# Reading an antibody interface with RNA polymerase subunit 8B

The target is subunit 8B of DNA-directed RNA polymerases II, IV and V, from Solanaceae: MDAFHFDEIIKVLKVDADGKKYDKVSRIEAESSDGATSFQLDIHSELYPMKRKELYRMVISTSLHMDGSAATSYPPEGKSLADKFEYIVHGLVYKVSMDGSGPDKKVVVYVSFGGLQLMLKSDPLKAQKFKLDQKLFLLLRKMVK

The starting binder is an antibody Fv: VH: EVQLVESGGGLVQPKGSLKLSCAASGFEFEFFKVNWVRQAPGKGLEWVARIRKNSNGGVTYYADSVKDRFTISRDDSQSMLYLQMNNLKTEDTAMYYCVRFFSDYWGQGTSVTVSS VL: DIQMTQSPASLSASVGETVTITCRASGNINGDVAWFQQKQGKSPQLLVYNANSLDDGVPSRFSGSGSGTQYSLKINSLQPEDFGSYYCQHEGGYQWTFGGGTKLEIK

A model of the two together, with the target as the first chain:
């Protein structure tokens, strides 16, 4: 799907590893079940608490339409991605960089969701759709193990 | 409950072939990178092969000791992982385990013996 | 490729003692280390991931530590059920690398 930039099961590895600075925000560290991606994500933990070892489906998309079309109109009735997910935030890619060189090179993508941050590190092919100044939705749903 | 169940082990002569299977259940297998790990009798653990999820190209990786003789593959519709072992050697004798990426679930293993 | 050197290869200790098993990596691995327990005739069981995070159900007498190239698994107040083999594992980019193992025998 052209709008889907990321669709993976992720495992929460750490929560607030450097201590908690704000009661309503947690920083999680996670890794995808394919191992291609690791990330740090700030979440509204009062609204959506996440715990170590839990699995989530995480989708990052330019659109809430389930068919992957551009979000210039309302999603079809009952066909919004929001209907399938528990936590949804909207944000902006503000930096894309590279880490390392040669075959171990990774792309690092930074997204801000109203001041809450995602830093996503991934293989170049996995991250190729992310572009500077792109507006994105991040969606989470807790998985049964 | 998450389960990984290996099968297909047995006794085989050197230069023979054998195909191992791993049936996965209780989790979304198609999202996971999965591995084979082996353990020779009385010895330590040795990683054998890995396959990434099919939507990420299904890329395969092999330990040098098995490269060009073993082929890892997956069937996501059946939630199955496979290991085709060709040109077997006595040093391939081991218990073979199926392991999902986070290493949190291992199968019970299937025994392979390569002996003349 | 990263090599993992685990020591000791075998260890005997009494119930109630504290033991430490170490793994040394040939290069910096940034805490990408897991520890496993394997009892006779059984599959390995995850104890510790990311160097120092205990898996669910693992007794608190187990702890992992380390940084850079040096990592350890510590078992405080050994119990009879702790005997078996222990392995460290590093997650490399495309492969896993295991230490050689430590056989722990209770006196």
């Amino acid at each position: 799907m052209d709008a889907f930039h990321f669709d993976e099961i992720i495992k929460v590895l750490k929560v607030d590893a450097d201590g908690k600075k704000y009661d309503k925000v947690s920083r999680i560290e996670a890794e995808s079940s394919d191992g291609a991606t690791s990330f740090q994500l700030d979440i509204h933990s009062e609204l959506y608490p996440m715990k170590r070892k839990e699995l989530y489906r995480m989708v990052i998309s330019t659109s809430l339409h389930m068919d992957g079309s551009a979000a210039t109109s309302y999603p079809p009735e009952g066909k919004s991605l929001a209907d399938k997910f528990e936590y949804i935030v909207h944000g902006l890619v503000y930096k894309v960089s590279m880490d390392g060189s040669g075959p171990d090179k990774k792309v690092v993508v930074y997204v801000s969701f109203g001041g809450l941050q995602l830093m996503l590190k991934s293989d170049p092919l996995k991250a190729q759709k992310f572009k500077l100044d792109q507006k994105l939705f991040l969606l989470l749903r807790k998985m049964v193990k | 409950e998450v389960q990984l169940v290996e099968s297909g082990g047995g006794l085989v002569q050197p230069k023979g072939s054998l195909k191992l299977s791993c049936a996965a259940s209780g989790f979304e297998f198609e999202f996971f990178k999965v591995n084979w790990v082996r353990q020779a009798p009385g010895k330590g653990l040795e990683w054998v092969a890995r396959i990434r999820k099919n939507s990420n190209g299904g890329v395969t990786y092999y330990a040098d000791s098995v490269k060009d003789r073993f082929t890892i593959s997956r069937d996501d519709s059946q939630s199955m992982l496979y290991l085709q072992m060709n040109n077997l050697k006595t040093e391939d004798t081991a218990m073979y385990y199926c392991v999902r990426f986070f290493s949190d679930y291992w199968g019970q293993g299937t025994s392979v013996t390569v002996s003349s | 490729d990263i090599q993992m050197t685990q020591s000791p290869a075998s260890l005997s200790a009494s119930v109630g003692e504290t033991v430490t098993i170490t793994c040394r990596a040939s290069g910096n691995i940034n805490g990408d280390v897991a520890w496993f327990q394997q009892k006779q005739g059984k599959s390995p069981q995850l104890l510790v991931y990311n160097a120092n995070s205990l898996d669910d159900g693992v007794p608190s007498r187990f702890s992992g530590s380390g940084s850079g190239t040096q990592y350890s698994l510590k078992i405080n107040s050994l119990q009879p059920e702790d005997f078996g083999s222990y392995y460290c594992q590093h997650e490399g980019g495309y492969q896993w690398t295991f230490g050689g193992g430590t056989k722990l025998e209770i006196k």

The site lies mostly on target strands, where I9, L13 and L55 offer hydrophobic surface among charged residues such as E8, K11, E31, K53 and R141. It also takes in the target's S33–G35 loop and its tail, M143–K145. The heavy chain makes most of the contacts, while the light chain reaches target L13, K53 and K145.

Binder residues are labelled heavy or light, and numbering is sequential along each chain. Each mutant is made from, and compared with, the best design so far, called the template. All structures and outcomes here are computed predictions, not measurements.

## CDR-H3 and the target loop

The first mutant is heavy F101P. In the template, this phenylalanine rests against target E31, S33 and G35. The mutant is far more likely to bind, by the model, and becomes the template.

Proline touches only target S33, and the binder shifts. Heavy E28 leaves target I9 to form a salt bridge with target R141 and a hydrogen bond to the backbone of target V144. Heavy F31 trades target D7 and E8 for M143. The smaller, more rigid residue probably lets the binder settle into a position where CDR-H1 can engage the target's tail.

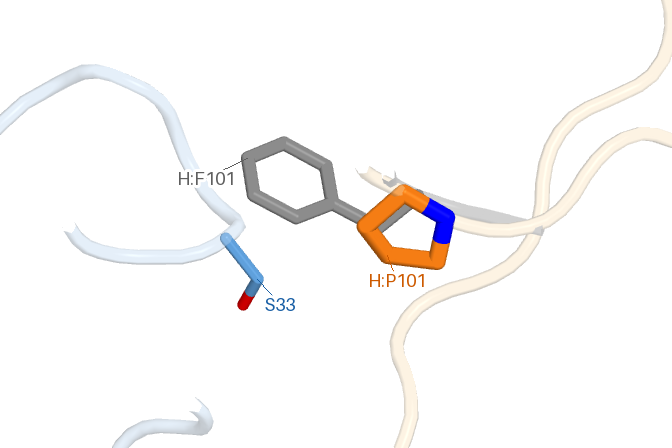
Heavy F101P beside target S33, with the old binder laid onto the new pose, the old side chain in gray, the new one in orange and the target in blue. Here and below, any dashes link polar atoms that lie close in one sampled model; the description keeps to bonds found in a majority of the models.

## CDR-H1 and the light-chain loops

Heavy E28I replaces the glutamate that now pairs with target R141, lies against M143 and V144, and bonds to the V144 backbone. The change is predicted to destabilize the complex severely. The binder can no longer be placed reliably, so there are no new contacts to read. Isoleucine offers hydrophobic surface, but its side chain forms neither salt bridges nor hydrogen bonds, which is the likely cost.

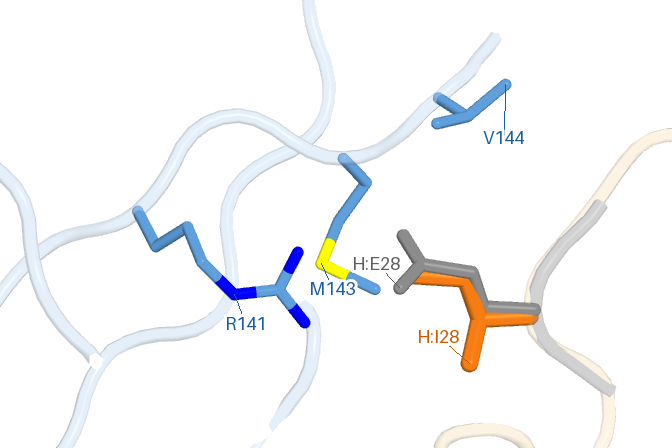
Heavy E28I laid onto the template's pose, with target R141, M143 and V144.

Light D55R reverses the charge of a CDR-L2 aspartate that only grazes target K53. By the model, this mutant is much less likely to bind, and its position on the target is uncertain. Charges act at a distance, so an arginine near that lysine may turn attraction into repulsion even without close contact.

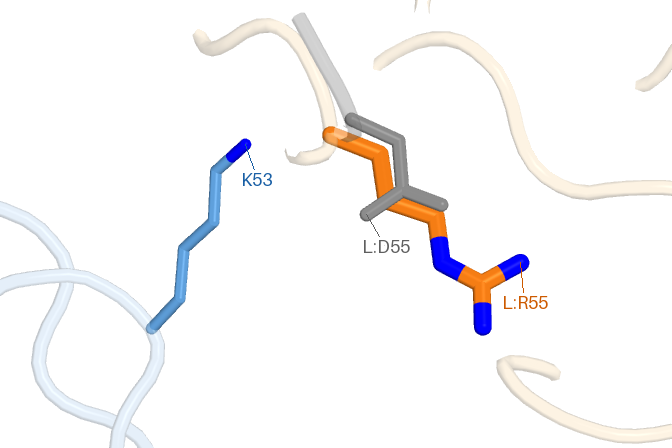
Light D55R laid onto the template's pose, with target K53.

Heavy F32Y adds a hydroxyl to a ring that sits on target I9 and L55. A large destabilization is predicted. Tyrosine keeps both contacts, while heavy K33 loses a salt bridge to target E8. The contacts do not readily explain so large an effect, though burying a polar hydroxyl in a hydrophobic patch could be costly.

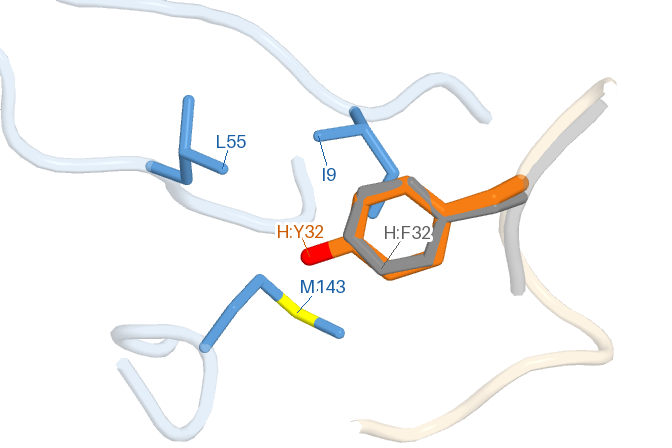
Heavy F32Y with target I9, L55 and M143.

Heavy E28G removes the side chain that reaches target R141, M143 and V144. The model makes this mutant far less likely to bind and gives it no dependable placement. Glycine may loosen the loop, but the loss it shares with isoleucine, that of the carboxylate, is the simpler explanation for both results.

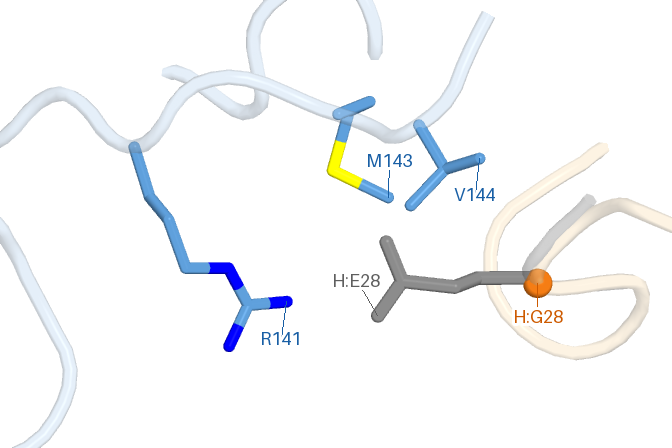
Heavy E28G with target R141, M143 and V144.

Light Y94R changes a CDR-L3 tyrosine that just brushes target L125. It is predicted to stabilize the complex and joins heavy F101P in the template. The arginine makes no lasting contact with the target. Elsewhere, heavy V2 comes to rest on target K145, and heavy K33 loses a salt bridge to target D34. The benefit may be indirect, as these contacts do not clearly account for it.

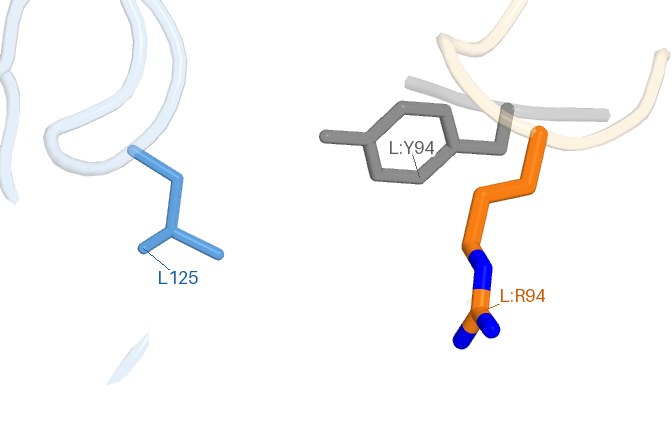
Light Y94R with target L125.

## The hydrophobic centre and its neighbours

The next mutant combines heavy K33A and heavy F102W. The lysine forms a salt bridge with target E8, and the phenylalanine lies against target K11, E31, S32, S33 and L55. This mutant is more likely to bind, by the model, and both changes enter the template.

Alanine has no persistent target contact. Tryptophan keeps the old ring's neighbours, adds target I9 and I10, and hydrogen-bonds to target E31. Target E8 also finds new partners: heavy K53 moves its salt bridge there from target D7, and heavy N56 contributes a hydrogen bond. The larger ring, with its NH donor, plausibly suits this partly polar surface, but neither change is tested alone, so the credit belongs to the pair.

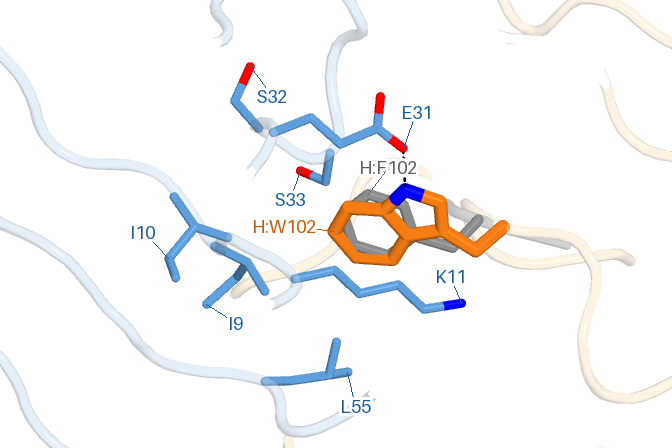
Heavy F102W with target I9, I10, K11, E31, S32, S33 and L55.

Heavy W102N puts a small amide in place of the ring spanning target I9–K11, E31–S33 and L55. It is predicted to destabilize the complex greatly, and no convincing bound arrangement emerges. Asparagine can donate a hydrogen bond, but presumably covers too little surface to bridge these strands.

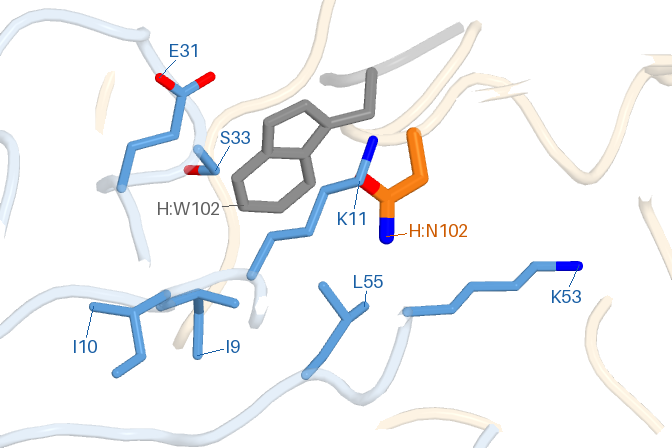
Heavy W102N with target I9, I10, K11, E31, S33, K53 and L55.

Heavy F31Y and heavy N56Y come together. The phenylalanine contacts target I9, R57 and M143, and the asparagine hydrogen-bonds to target E8. By the model, the mutant is less likely to bind. Heavy Y31 keeps the same neighbours. Heavy Y56 retains the bond to target E8, leans on that residue and also bonds to the backbone of target D7, while heavy V2 loses target K145. Added contacts therefore need not help. The cost of accommodating either tyrosine may outweigh them.

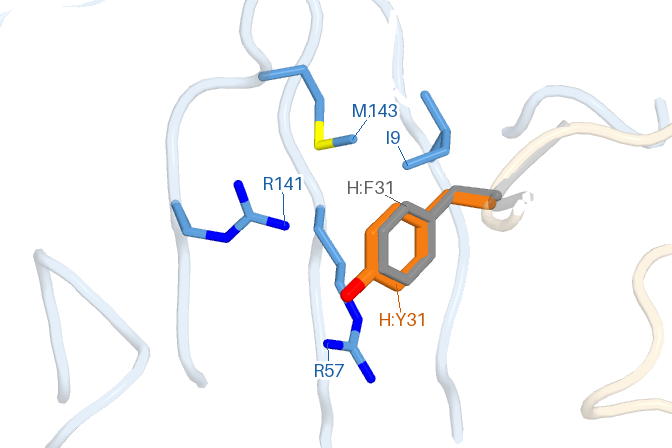
Heavy F31Y with target I9, R57, R141 and M143.

Another mutant pairs heavy F27Y with heavy F31H. The first ring skims target V144 and K145, and the second covers target I9, R57 and M143. The pair is predicted to destabilize the complex. Heavy Y27 skims only target K145, heavy H31 keeps its predecessor's contacts, and heavy E28 loses its bond to the target V144 backbone. Both mutants with a more polar ring at heavy 31 fall behind, which suggests a preference for phenylalanine, although each carries a second change.

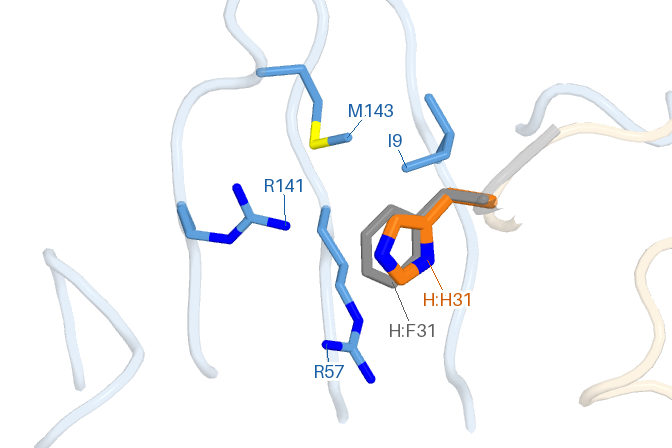
Heavy F31H with target I9, R57, R141 and M143.

Heavy W102Q with light Y49W alters both chains. The tryptophan covers the patch around target I9, E31 and L55. The framework tyrosine lies on target K11, L13 and K53 and hydrogen-bonds to target R52. Binding becomes far less likely, by the model, with no trustworthy structure for the complex. Losing the ring at heavy 102 could be enough, as it is with asparagine, so light Y49W cannot be judged separately.

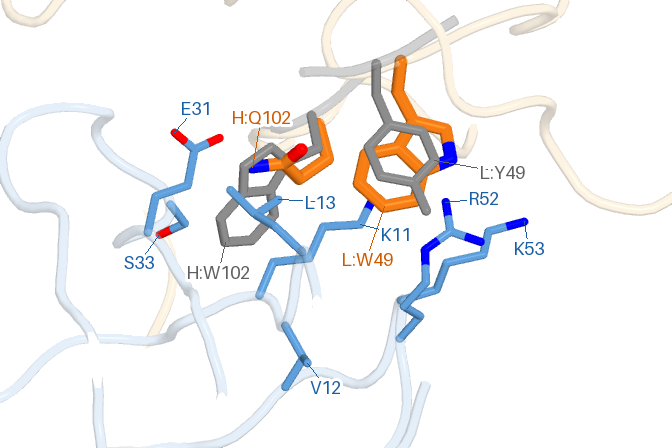
Heavy W102Q and light Y49W with target K11, V12, L13, E31, S33, R52 and K53.

## The charged rim

Heavy E28D shortens the acid that pairs with target R141, touches M143 and bonds to the V144 backbone. This is predicted to destabilize the complex. Aspartate keeps the target M143 contact but loses both polar links, and heavy R52 no longer sits close to the like charge of target K126. Reach seems to matter as well as charge, since aspartate is just one methylene shorter.

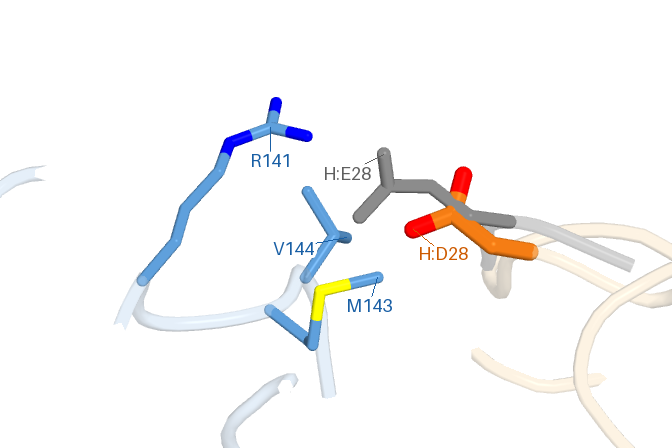
Heavy E28D with target R141, M143 and V144.

Light N52D adds a negative charge at a CDR-L2 position with no regular target contact. The mutant is about as likely to bind, by the model, and the template stays as it is. The aspartate finds no partner either, probably because it lies too far from the target.

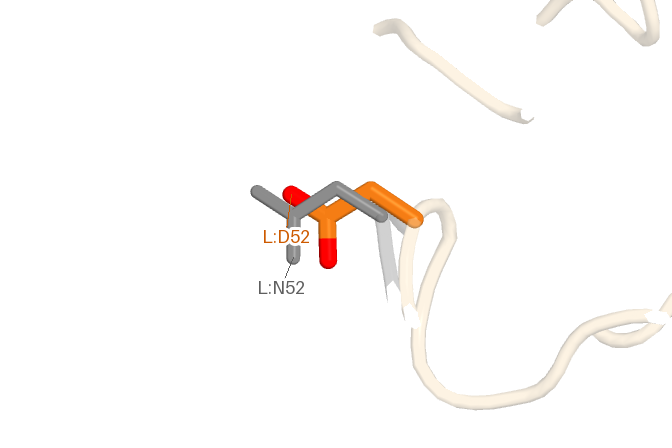
Light N52D, with no target residue close enough to draw.

Light D56W replaces an aspartate that lies against target K53 and forms a salt bridge with it. The prediction is a less stable complex. Tryptophan makes only glancing contact with the lysine, while heavy R52 gains a salt bridge to target D34. Aromatic bulk appears to be a poor substitute for the charge pair.

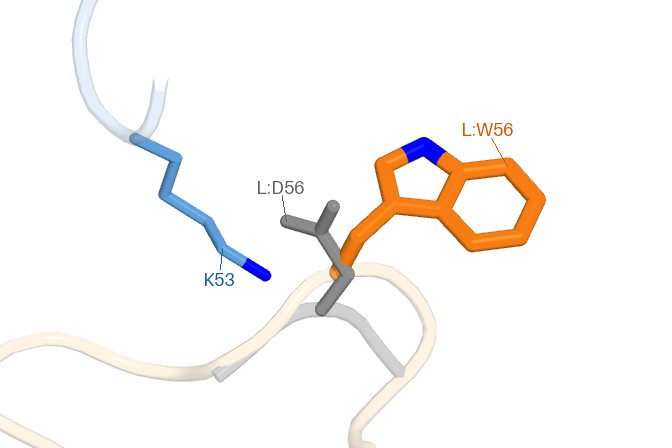
Light D56W with target K53.

Heavy E28D returns alongside heavy R52K. In the template, the glutamate engages target R141, M143 and V144, and the arginine sits near the positive charge of target K126. This mutant is less likely to bind, by the model. Heavy D28 again keeps only target M143, and heavy K52 just reaches target D34. Any relief of repulsion seems too small to make up for the shortened acid.

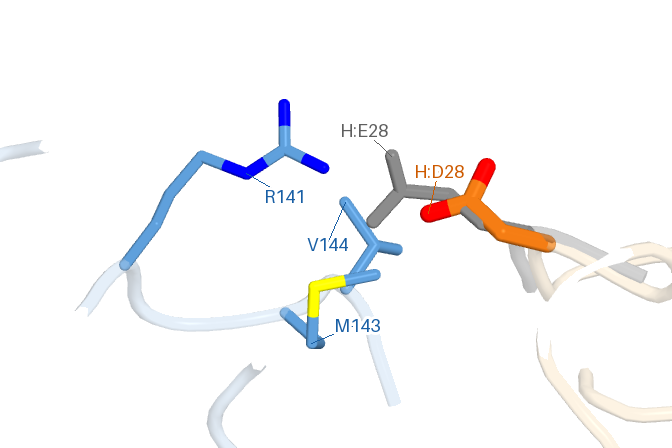
Heavy E28D in the double mutant, with target R141, M143 and V144.

## The whole interface

The best design carries heavy K33A, F101P and F102W with light Y94R. By the model, it is far more likely to bind than the starting Fv, and its interface is predicted with confidence.

Its sequence is: VH: EVQLVESGGGLVQPKGSLKLSCAASGFEFEFFAVNWVRQAPGKGLEWVARIRKNSNGGVTYYADSVKDRFTISRDDSQSMLYLQMNNLKTEDTAMYYCVRPWSDYWGQGTSVTVSS VL: DIQMTQSPASLSASVGETVTITCRASGNINGDVAWFQQKQGKSPQLLVYNANSLDDGVPSRFSGSGSGTQYSLKINSLQPEDFGSYYCQHEGGRQWTFGGGTKLEIK

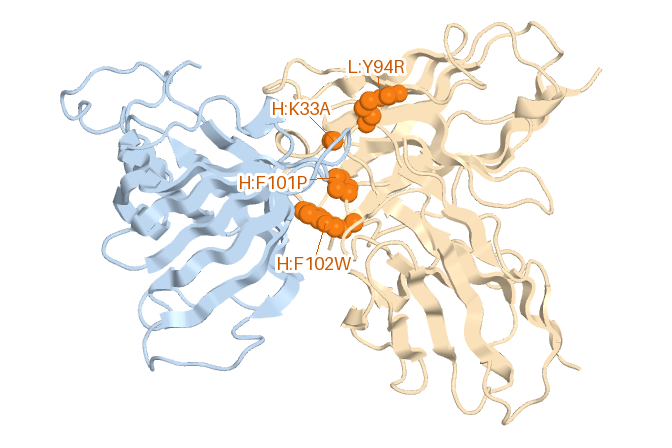
The final complex, with the target in pale blue, the binder in pale orange and the side chains that differ from the start as orange spheres.

The predictions favor an aromatic centre flanked by acids. In CDR-H3, they favor proline at heavy 101 beside tryptophan at heavy 102, which spans target I9–K11, E31–S33 and L55. Phenylalanine suits heavy 32 and, less certainly, heavy 31, both over target I9. On one flank, heavy 28 needs glutamate's charge and length to reach target R141 and the V144 backbone. On the other, aspartates at light 55 and 56 complement target K53.

The changes to avoid, by the same predictions, are smaller polar residues at heavy 102, a hydroxyl on the ring at heavy 32, a shortened or uncharged side chain at heavy 28, and a positive charge or bulky ring in place of the acids facing target K53.